The target is a peptidase S24/S26A/S26B/S26C domain-containing protein from Halobacteriovorax marinus. The site is a helix near the end of its chain, together with a neighbouring strand and loops.

Target sequence: MNIQNNEIDLGMAKKLLSSKGEFEINILSNSMSPLFKKGDRLKIIEVKEDLKRYDIIVFLRDGKFVVHYIWRINGVSKKSFITRSLENPHEDELPVQKSEVLGILKDVQLSMSKKIYLSLRYGI

The starting design is a 68-residue minibinder: MLEIFPTGNPSEEDRRRFRRRLLRTIRRLAEEYGLSDEEVERYFEELAERHFRVMVELVREEIRRARQ

The predicted pose of the binder on its target:
Amino acid sequence: MNIQNNEIDLGMAKKLLSSKGEFEINILSNSMSPLFKKGDRLKIIEVKEDLKRYDIIVFLRDGKFVVHYIWRINGVSKKSFITRSLENPHEDELPVQKSEVLGILKDVQLSMSKKIYLSLRYGI
Amino acid sequence: MLEIFPTGNPSEEDRRRFRRRLLRTIRRLAEEYGLSDEEVERYFEELAERHFRVMVELVREEIRRARQ
């Protein structure tokens, strides 16, 4: 759904999500492998509750949807999210603003064992 | 992570330190996600050796890269 110079219109995507309750996206990279891989079709739903660490969000970056997990949350009233992929040992460079988030994955989440591993590997 | 065993060859003290950190990590997540004490113990027993071996391999890889 490209409206300006091959960029996705997040506002239209949010309206579609609100009206249909969910919709499907096609995964374009292996950044969250082996949890999901390029070519997988995943369902997304609206964010209805406060987002927390390890939620897998779908957000707009550079005209494309990115599907990464939340690692840190910054701010009090206007929150931003530091994300990570599973493939990259470093945090994503640019924080994600709440306004850039389309939704979360419906039926895919990091397992408790994976959350434990990631917390040991990169944090606390 | 490299702080656990900087030489790449873990001692028994390194293993004990890792196991304490693992348990602490599981307990923090247990509070957030509502895990029972039995689930905490089960995750700890299941993951202590598996995750230790993974961490040993990651530390060895980092040391090898730093020495090249």
């Amino acid at each position: 759904m490209n409206i300006q110079n091959n960029e996705i219109d997040l506002g239209m995507a949010k309206k579609l999500l609100s009206s249909k309750g969910e919709f499907e996206i096609n995964i374009l990279s292996n950044s969250m492998s082996p949890l999901f891989k390029k070519g997988d079709r995943l369902k997304i739903i609206e964010v209805k509750e406060d987002l927390k660490r390890y939620d897998i969000i779908v957000f707009l970056r550079d005209g494309k949807f990115v599907v990464h997990y939340i690692w840190r949350i910054n701010g009090v009233s206007k929150k931003s999210f530091i994300t990570r992929s599973l493939e990259n040992p470093h945090e994503d460079e640019l924080p994600v603003q709440k306004s850039e988030v389309l939704g979360i994955l419906k039926d895919v989440q990091l397992s408790m064992s994976k959350k434990i591993y990631l917390s040991l590997r990169y944090g606390i | 992570m490299l702080e656990i065993f900087p030489t790449g060859n873990p001692s028994e003290e390194d293993r004990r330190r890792f196991r304490r950190r693992l348990l602490r990590t599981i307990r923090r997540l247990a509070e957030e996600y509502g895990l029972s004490d039995e689930e905490v113990e089960r995750y700890f027993e299941e993951l202590a050796e598996r995750h230790f071996r993974v961490m040993v391999e990651l530390v060895r890889e980092e040391i090898r890269r730093a020495r090249q």

Two binder helices meet the target's helical stretch from Met112 to Arg121, with target residues Lys52, Arg53, Tyr54 and Ile124 nearby. Every edit is made to the binder. All structures and outcomes here are computed, so real binding may differ.

Problem: What happens with Thr7→Asn in a loop and Arg21→Val in helix 1?

Solution: Predicted affinity increases, and both edits are carried forward. Position 7 stays clear of the target. Valine loses arginine's hydrogen bond to the backbone of target Leu120 and only grazes that residue, while binder Arg50 gains a hydrogen bond to target Ser113. This exchange does not obviously explain the gain.

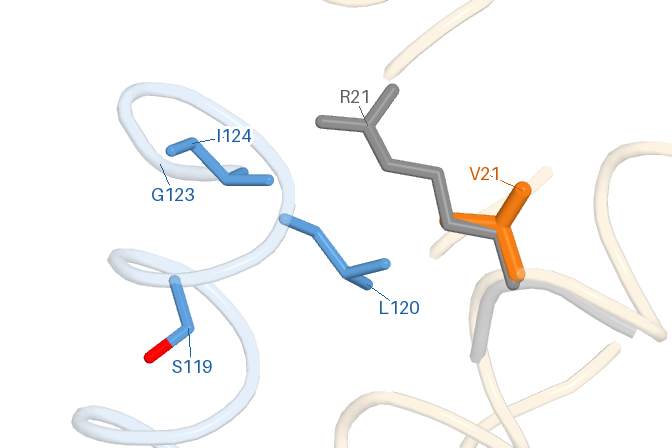
Arg21→Val near target Leu120 and Ile124, with the old side chain gray, the new one orange and target residues blue. Only one of the repeated predictions is pictured each time, with dashes for its possible hydrogen bonds; some don't hold up in repeat predictions, and the text doesn't count them.

Problem: How does the running best respond to Met1→Tyr at the N-terminus and Leu29→Gln in helix 1?

Solution: The pair is predicted to destabilize the complex greatly, leaving no reliable binding arrangement. Met1 only brushes target Arg121, but Leu29 lies against target Met112, Lys115 and Ile116. A polar amide in that greasy setting is the likelier culprit.

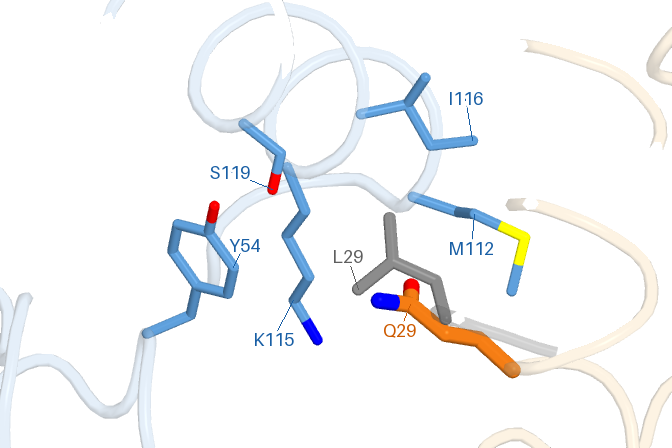
Leu29→Gln beside target Met112, Lys115 and Ile116.

Problem: What about Arg28→Glu in helix 1 with Tyr43→Phe in helix 2?

Solution: These edits are expected to hurt badly, and the binder can no longer be placed with confidence. Arg28 scarcely reaches target Ile124, while Tyr43 rests on target Met112 and Ile116. Phenylalanine keeps the ring, so these contacts give no clear explanation.

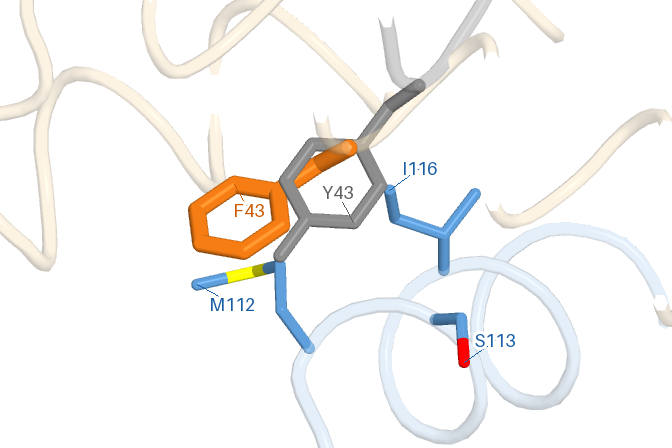
Tyr43→Phe near target Met112, Ser113 and Ile116.

Problem: What follows from Leu22→Ile in helix 1 and Val54→His in helix 2?

Solution: Predicted affinity decreases sharply, with no dependable model of the complex. Leu22 touches target Leu120, and Val54 touches target Tyr117. Altered branching at the first or a larger polar ring at the second could spoil the fit.

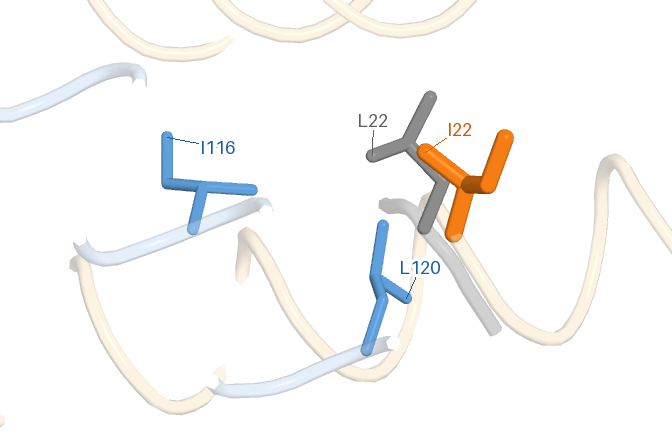
Leu22→Ile near target Ile116 and Leu120.

Problem: How do Thr25→Asn and Tyr33→Phe, both in helix 1, fare?

Solution: They are predicted to destabilize the complex severely. Asn25 keeps little of threonine's contact with target Leu120. Phe33 lacks the hydroxyl to hydrogen-bond with the backbone of target Arg53, and trades target Lys52 and Lys115 for Ile116 while keeping Met112. The whole binder shifts, suggesting that the lost bond may help hold it in register.

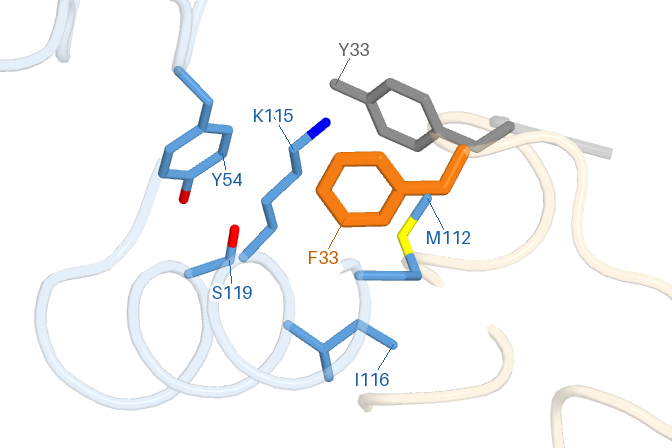
Tyr33→Phe near target Met112, Lys115 and Ile116, with the old binder superimposed on the new pose.

Problem: What comes of Leu2→Ile near the N-terminus and Tyr43→Arg in helix 2?

Solution: The combination is expected to hurt a great deal, and its placement is uncertain. Leu2 only skims target Gly123. Arginine replaces the ring covering target Met112 and Ile116 with a flexible, charged chain, probably a poor match for them.

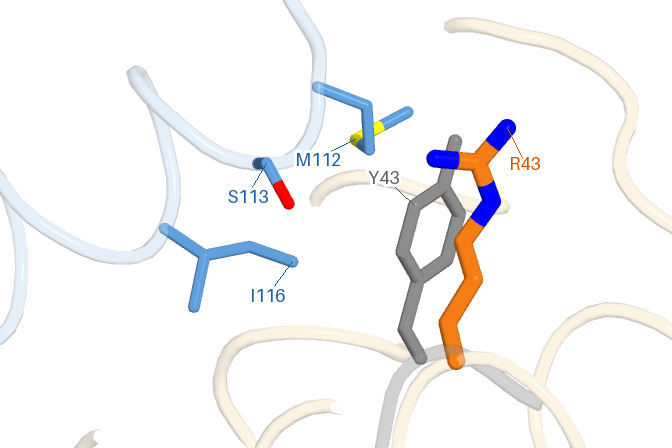
Tyr43→Arg beside target Met112 and Ile116.

Problem: Where do Leu22→Arg and Glu32→Gly, both in helix 1, lead?

Solution: Predicted affinity decreases steeply, and no trustworthy arrangement emerges. Arginine brings charge to where leucine meets target Leu120. Glu32 has only marginal contact with target Lys52, but glycine could loosen the helix, so either edit may be responsible.

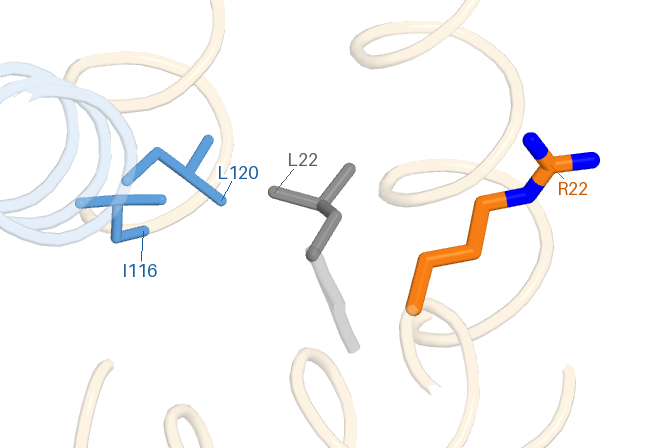
Leu22→Arg near target Ile116 and Leu120, with the variant overlaid on the earlier pose.

Problem: What is the effect of Val21→Arg in helix 1 with Met55→Phe in helix 2?

Solution: The pair is predicted to stabilize the complex and joins the running best. The restored Arg21 lies along target Leu120 and hydrogen-bonds to the backbone of target Ile124. Phe55 meets target Tyr117, Leu120 and Arg121, as methionine does, but its broad, rigid ring may fit more snugly. The gain comes despite binder Leu22 and His51 easing away from target Leu120, and binder Val54 from target Tyr117.

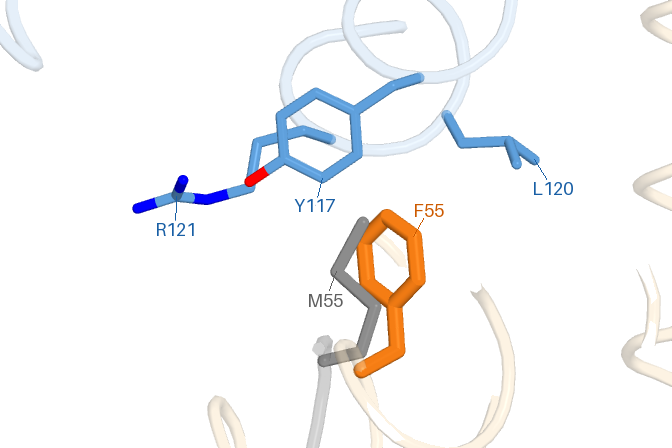
Met55→Phe beside target Tyr117, Leu120 and Arg121.

Problem: What do the helix 2 neighbours Arg50→Glu and His51→Phe do together?

Solution: They are expected to help, and both are kept. Glu50 gives up arginine's faint contact with target Ser113. Phe51 keeps histidine's contact with target Tyr117 and also reaches target Ile116. A nonpolar ring plausibly suits this surface better, although the charge reversal may contribute too.

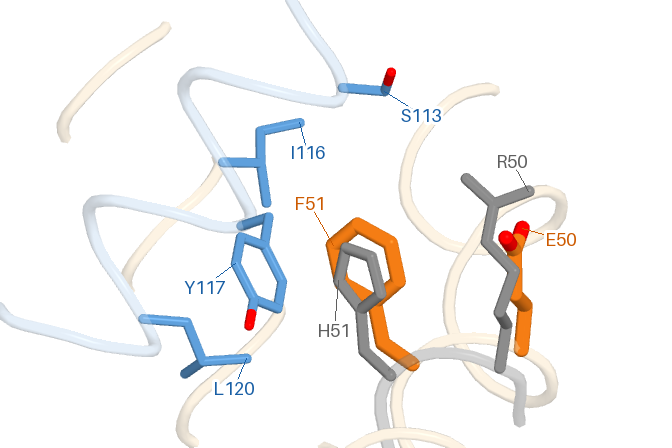
His51→Phe and Arg50→Glu near target Ser113, Ile116 and Tyr117.

Problem: How does the design take Met1→His at the N-terminus and Leu29→Tyr in helix 1?

Solution: Predicted affinity decreases greatly. His1 loses a glancing contact with target Leu120. Tyr29 keeps leucine's contacts with target Tyr54, Met112, Lys115 and Ile116, and adds hydrogen bonds to Tyr54 and Ser119. However, binder Tyr33 swaps its bond to the target Arg53 backbone for one to Lys115, so the larger ring may be displacing a useful neighbour.

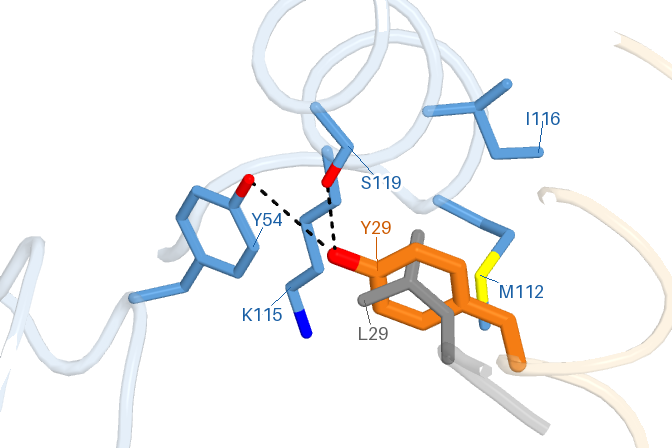
Leu29→Tyr among target Tyr54, Met112, Lys115, Ile116 and Ser119.

Problem: What happens when Leu22→Gln in helix 1 accompanies Tyr43→Phe in helix 2?

Solution: This is predicted to destabilize the complex heavily, with no credible placement. Leu22 now only grazes target Ile116 and Leu120, while Tyr43 still covers target Met112 and Ile116. Phe43 has appeared in such a loss before, but a second edit again prevents assigning blame.

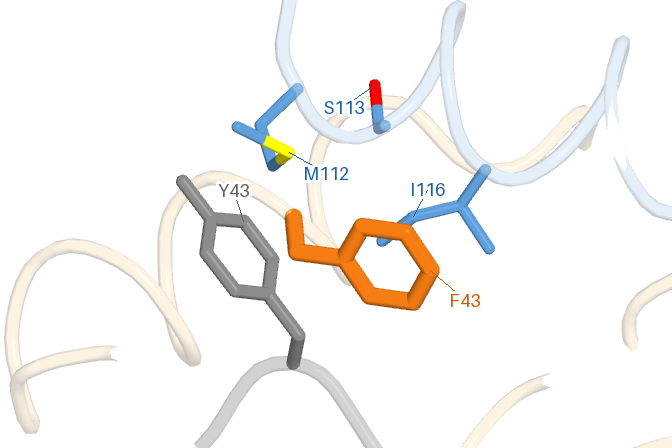
Tyr43→Phe near target Met112 and Ile116, with the variant overlaid on the earlier pose.

Problem: And Thr25→Gln in helix 1 with Tyr43→Leu in helix 2?

Solution: These edits are expected to hurt. Gln25 keeps threonine's contact with target Ser119 and adds Leu120, and Leu43 still meets target Met112 and Ile116. The contacts leave the loss unexplained, though they show that the binder can dock in the model without tyrosine here.

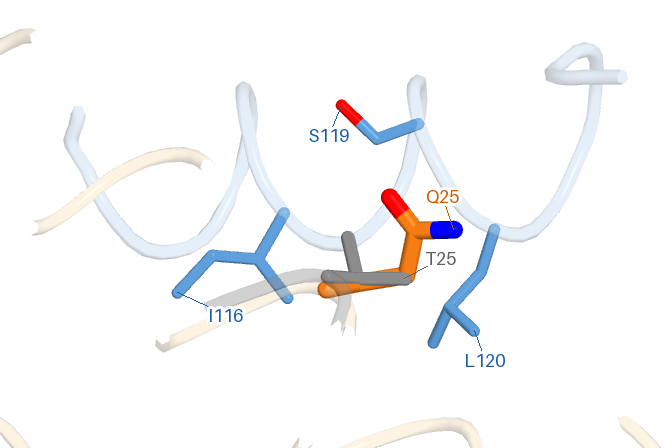
Thr25→Gln near target Ser119 and Leu120.

Problem: What results from Tyr33→Asp in helix 1 and Phe55→Gln in helix 2?

Solution: Predicted affinity decreases. Asp33 still touches target Met112 and forms a salt bridge with Lys115, but loses Lys52 and the hydrogen bond to the Arg53 backbone. Gln55 lets go of target Tyr117, Leu120 and Arg121. The charge pair apparently cannot make up for the missing rings.

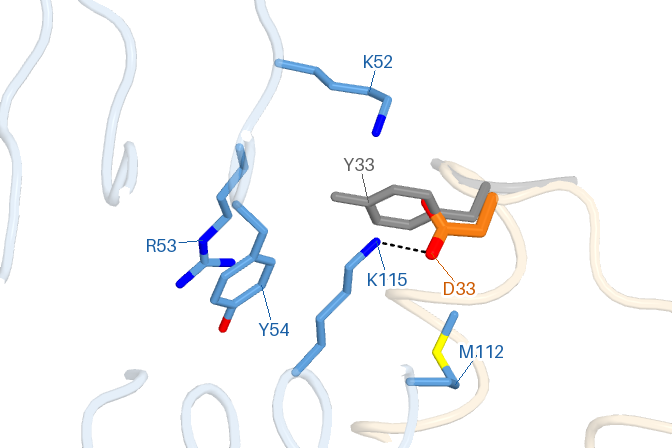
Tyr33→Asp near target Lys52, Arg53, Met112 and Lys115.

Problem: How do Ile26→Phe in helix 1 and Tyr43→Trp in helix 2 play out?

Solution: They are predicted to destabilize the complex drastically, leaving its structure in doubt. Both original residues press against target Ile116, and Tyr43 also meets target Met112. Enlarging both at once may overcrowd the space.

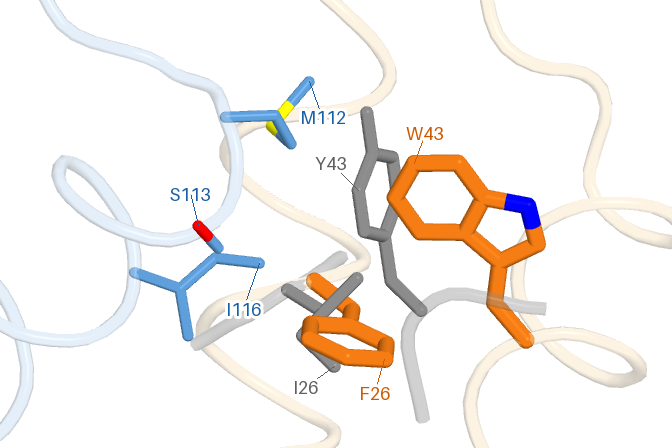
Tyr43→Trp and Ile26→Phe near target Met112 and Ile116.

Problem: What about Leu22→Phe in helix 1 with Leu35→Val in the loop between the helices?

Solution: The pair is expected to hurt. Phe22 makes fuller contact than leucine with target Ile116 and Leu120, but the shorter Val35 hardly reaches target Met112. Nearby contacts rearrange, with binder Leu47 losing target Ile116 and binder Thr25 moving onto it. Those losses may outweigh what the ring adds.

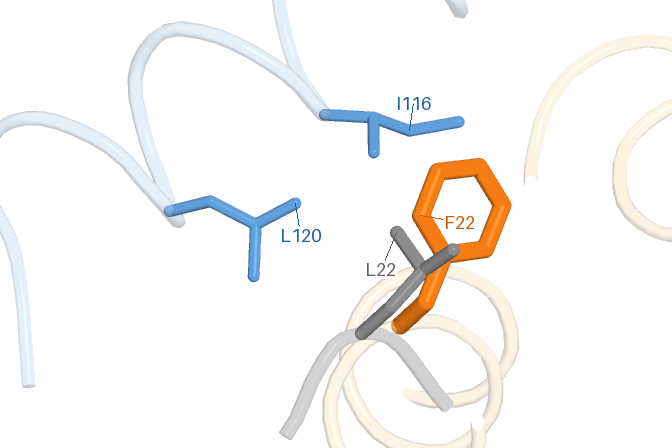
Leu22→Phe beside target Ile116 and Leu120.

Problem: What is the outcome of Pro6→Leu in a loop and Val54→Glu in helix 2?

Solution: Predicted affinity is essentially unchanged, and the running best stays as it is. Position 6 remains away from the target, and Glu54, like valine, only brushes target Tyr117. Binder Leu29 loses contact with target Tyr54 at little apparent cost. Both edited positions seem peripheral in this design.

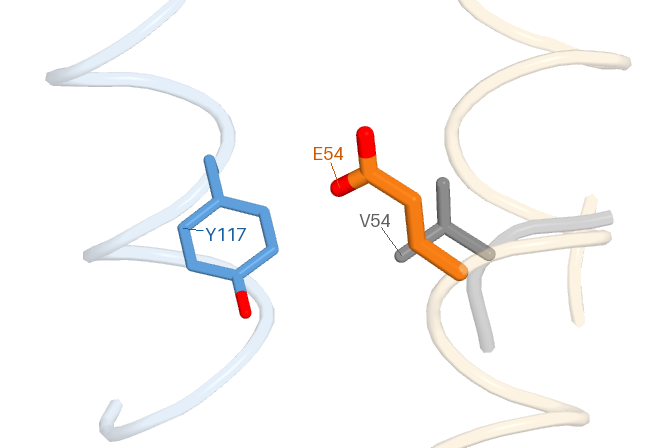
Val54→Glu near target Tyr117.

Problem: What do Leu22→Ile and Leu29→Asn do within helix 1?

Solution: Predicted affinity decreases. Ile22 sits more firmly against target Leu120, so isoleucine here does not by itself rule out docking. Asn29 keeps target Ile116 and hydrogen-bonds to Ser119, but gives up Tyr54, Met112 and Lys115. The new bond seems a poor trade for leucine's nonpolar coverage.

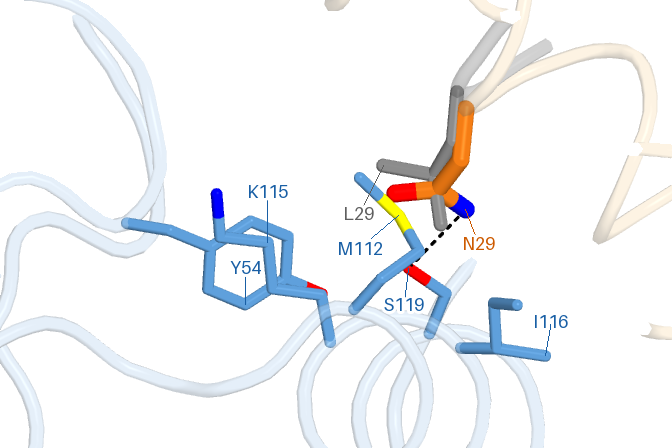
Leu29→Asn near target Met112, Ile116 and Ser119.

Problem: How does the design fare with Leu35→Gly in the connecting loop and Phe51→Ile in helix 2?

Solution: These edits are expected to hurt severely, and the predicted docking becomes unreliable. Glycine removes the side chain that meets target Met112, and isoleucine replaces the ring spanning target Ile116 and Tyr117. Shrinking both probably leaves too little nonpolar contact.

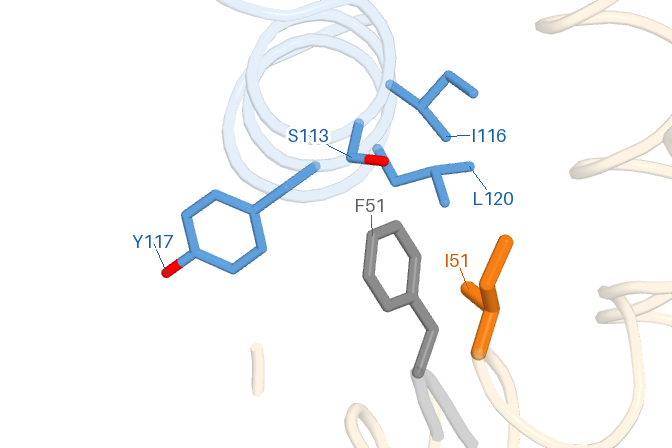
Phe51→Ile near target Ile116 and Tyr117.

Problem: What follows from Leu35→Glu in the connecting loop and Leu47→Phe in helix 2?

Solution: The pair is predicted to destabilize the complex substantially. Glu35 retains only a trace of leucine's contact with target Met112. Phe47, despite its size, loses target Ser113 and Ile116, perhaps because the ring cannot fit where leucine does. New hydrogen bonds from binder Arg21 to the target Gly123 backbone and from binder Tyr33 to target Lys115 do not compensate.

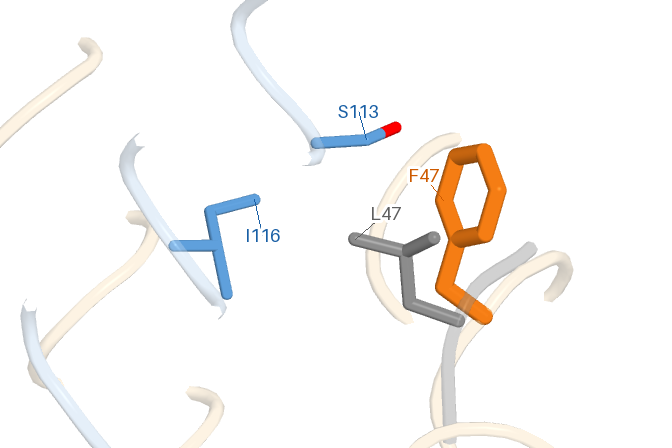
Leu47→Phe near target Ser113 and Ile116.

The overall best design comes from trial 9 and carries Thr7→Asn, Arg50→Glu, His51→Phe and Met55→Phe, with Arg21 restored. Its interface is confidently modelled, and its predicted affinity is far higher than that of the start.

Final sequence: MLEIFPNGNPSEEDRRRFRRRLLRTIRRLAEEYGLSDEEVERYFEELAEEFFRVFVELVREEIRRARQ

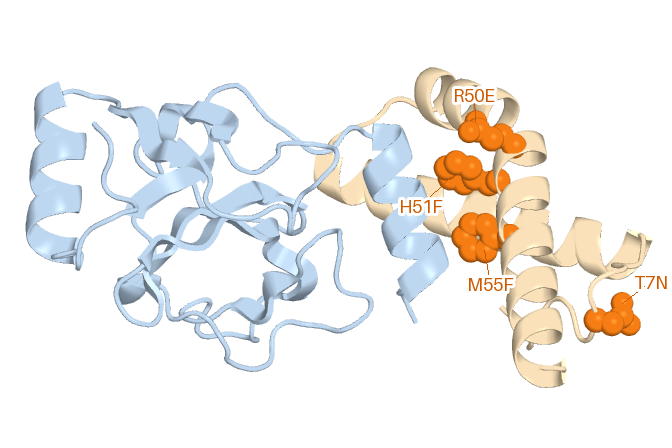
The final complex, with the target pale blue, the binder pale orange and side chains that differ from the start as orange spheres.

What does this target want from a binder? The predictions favor close nonpolar coverage of its helix, although paired edits make each residue's share an inference. Around target Met112 and Ile116, they favor binder Ile26, Leu29, Leu35 and Leu47, medium-sized aliphatic side chains, alongside Tyr43. Binder Tyr33 both covers target Met112 and hydrogen-bonds to the target Arg53 backbone.

Farther along, the predictions favor phenylalanine at binder positions 51 and 55, spanning target Ile116, Tyr117, Leu120 and Arg121. Binder Phe18, Arg21, Thr25 and Leu58 complete the contact with target Ser119 through Arg121. Binder positions 6 and 7 lie off the interface, and position 54 appears to tolerate glutamate.

The predictions argue against polar replacements at binder positions 29, 35 and 55, extra bulk at 26, 29 and 47, and smaller side chains at 35 and 51. Every variant that replaces binder Leu22, Tyr33 or Tyr43 also fares worse. In these models, a new hydrogen bond or salt bridge is no substitute for a well-fitted nonpolar surface.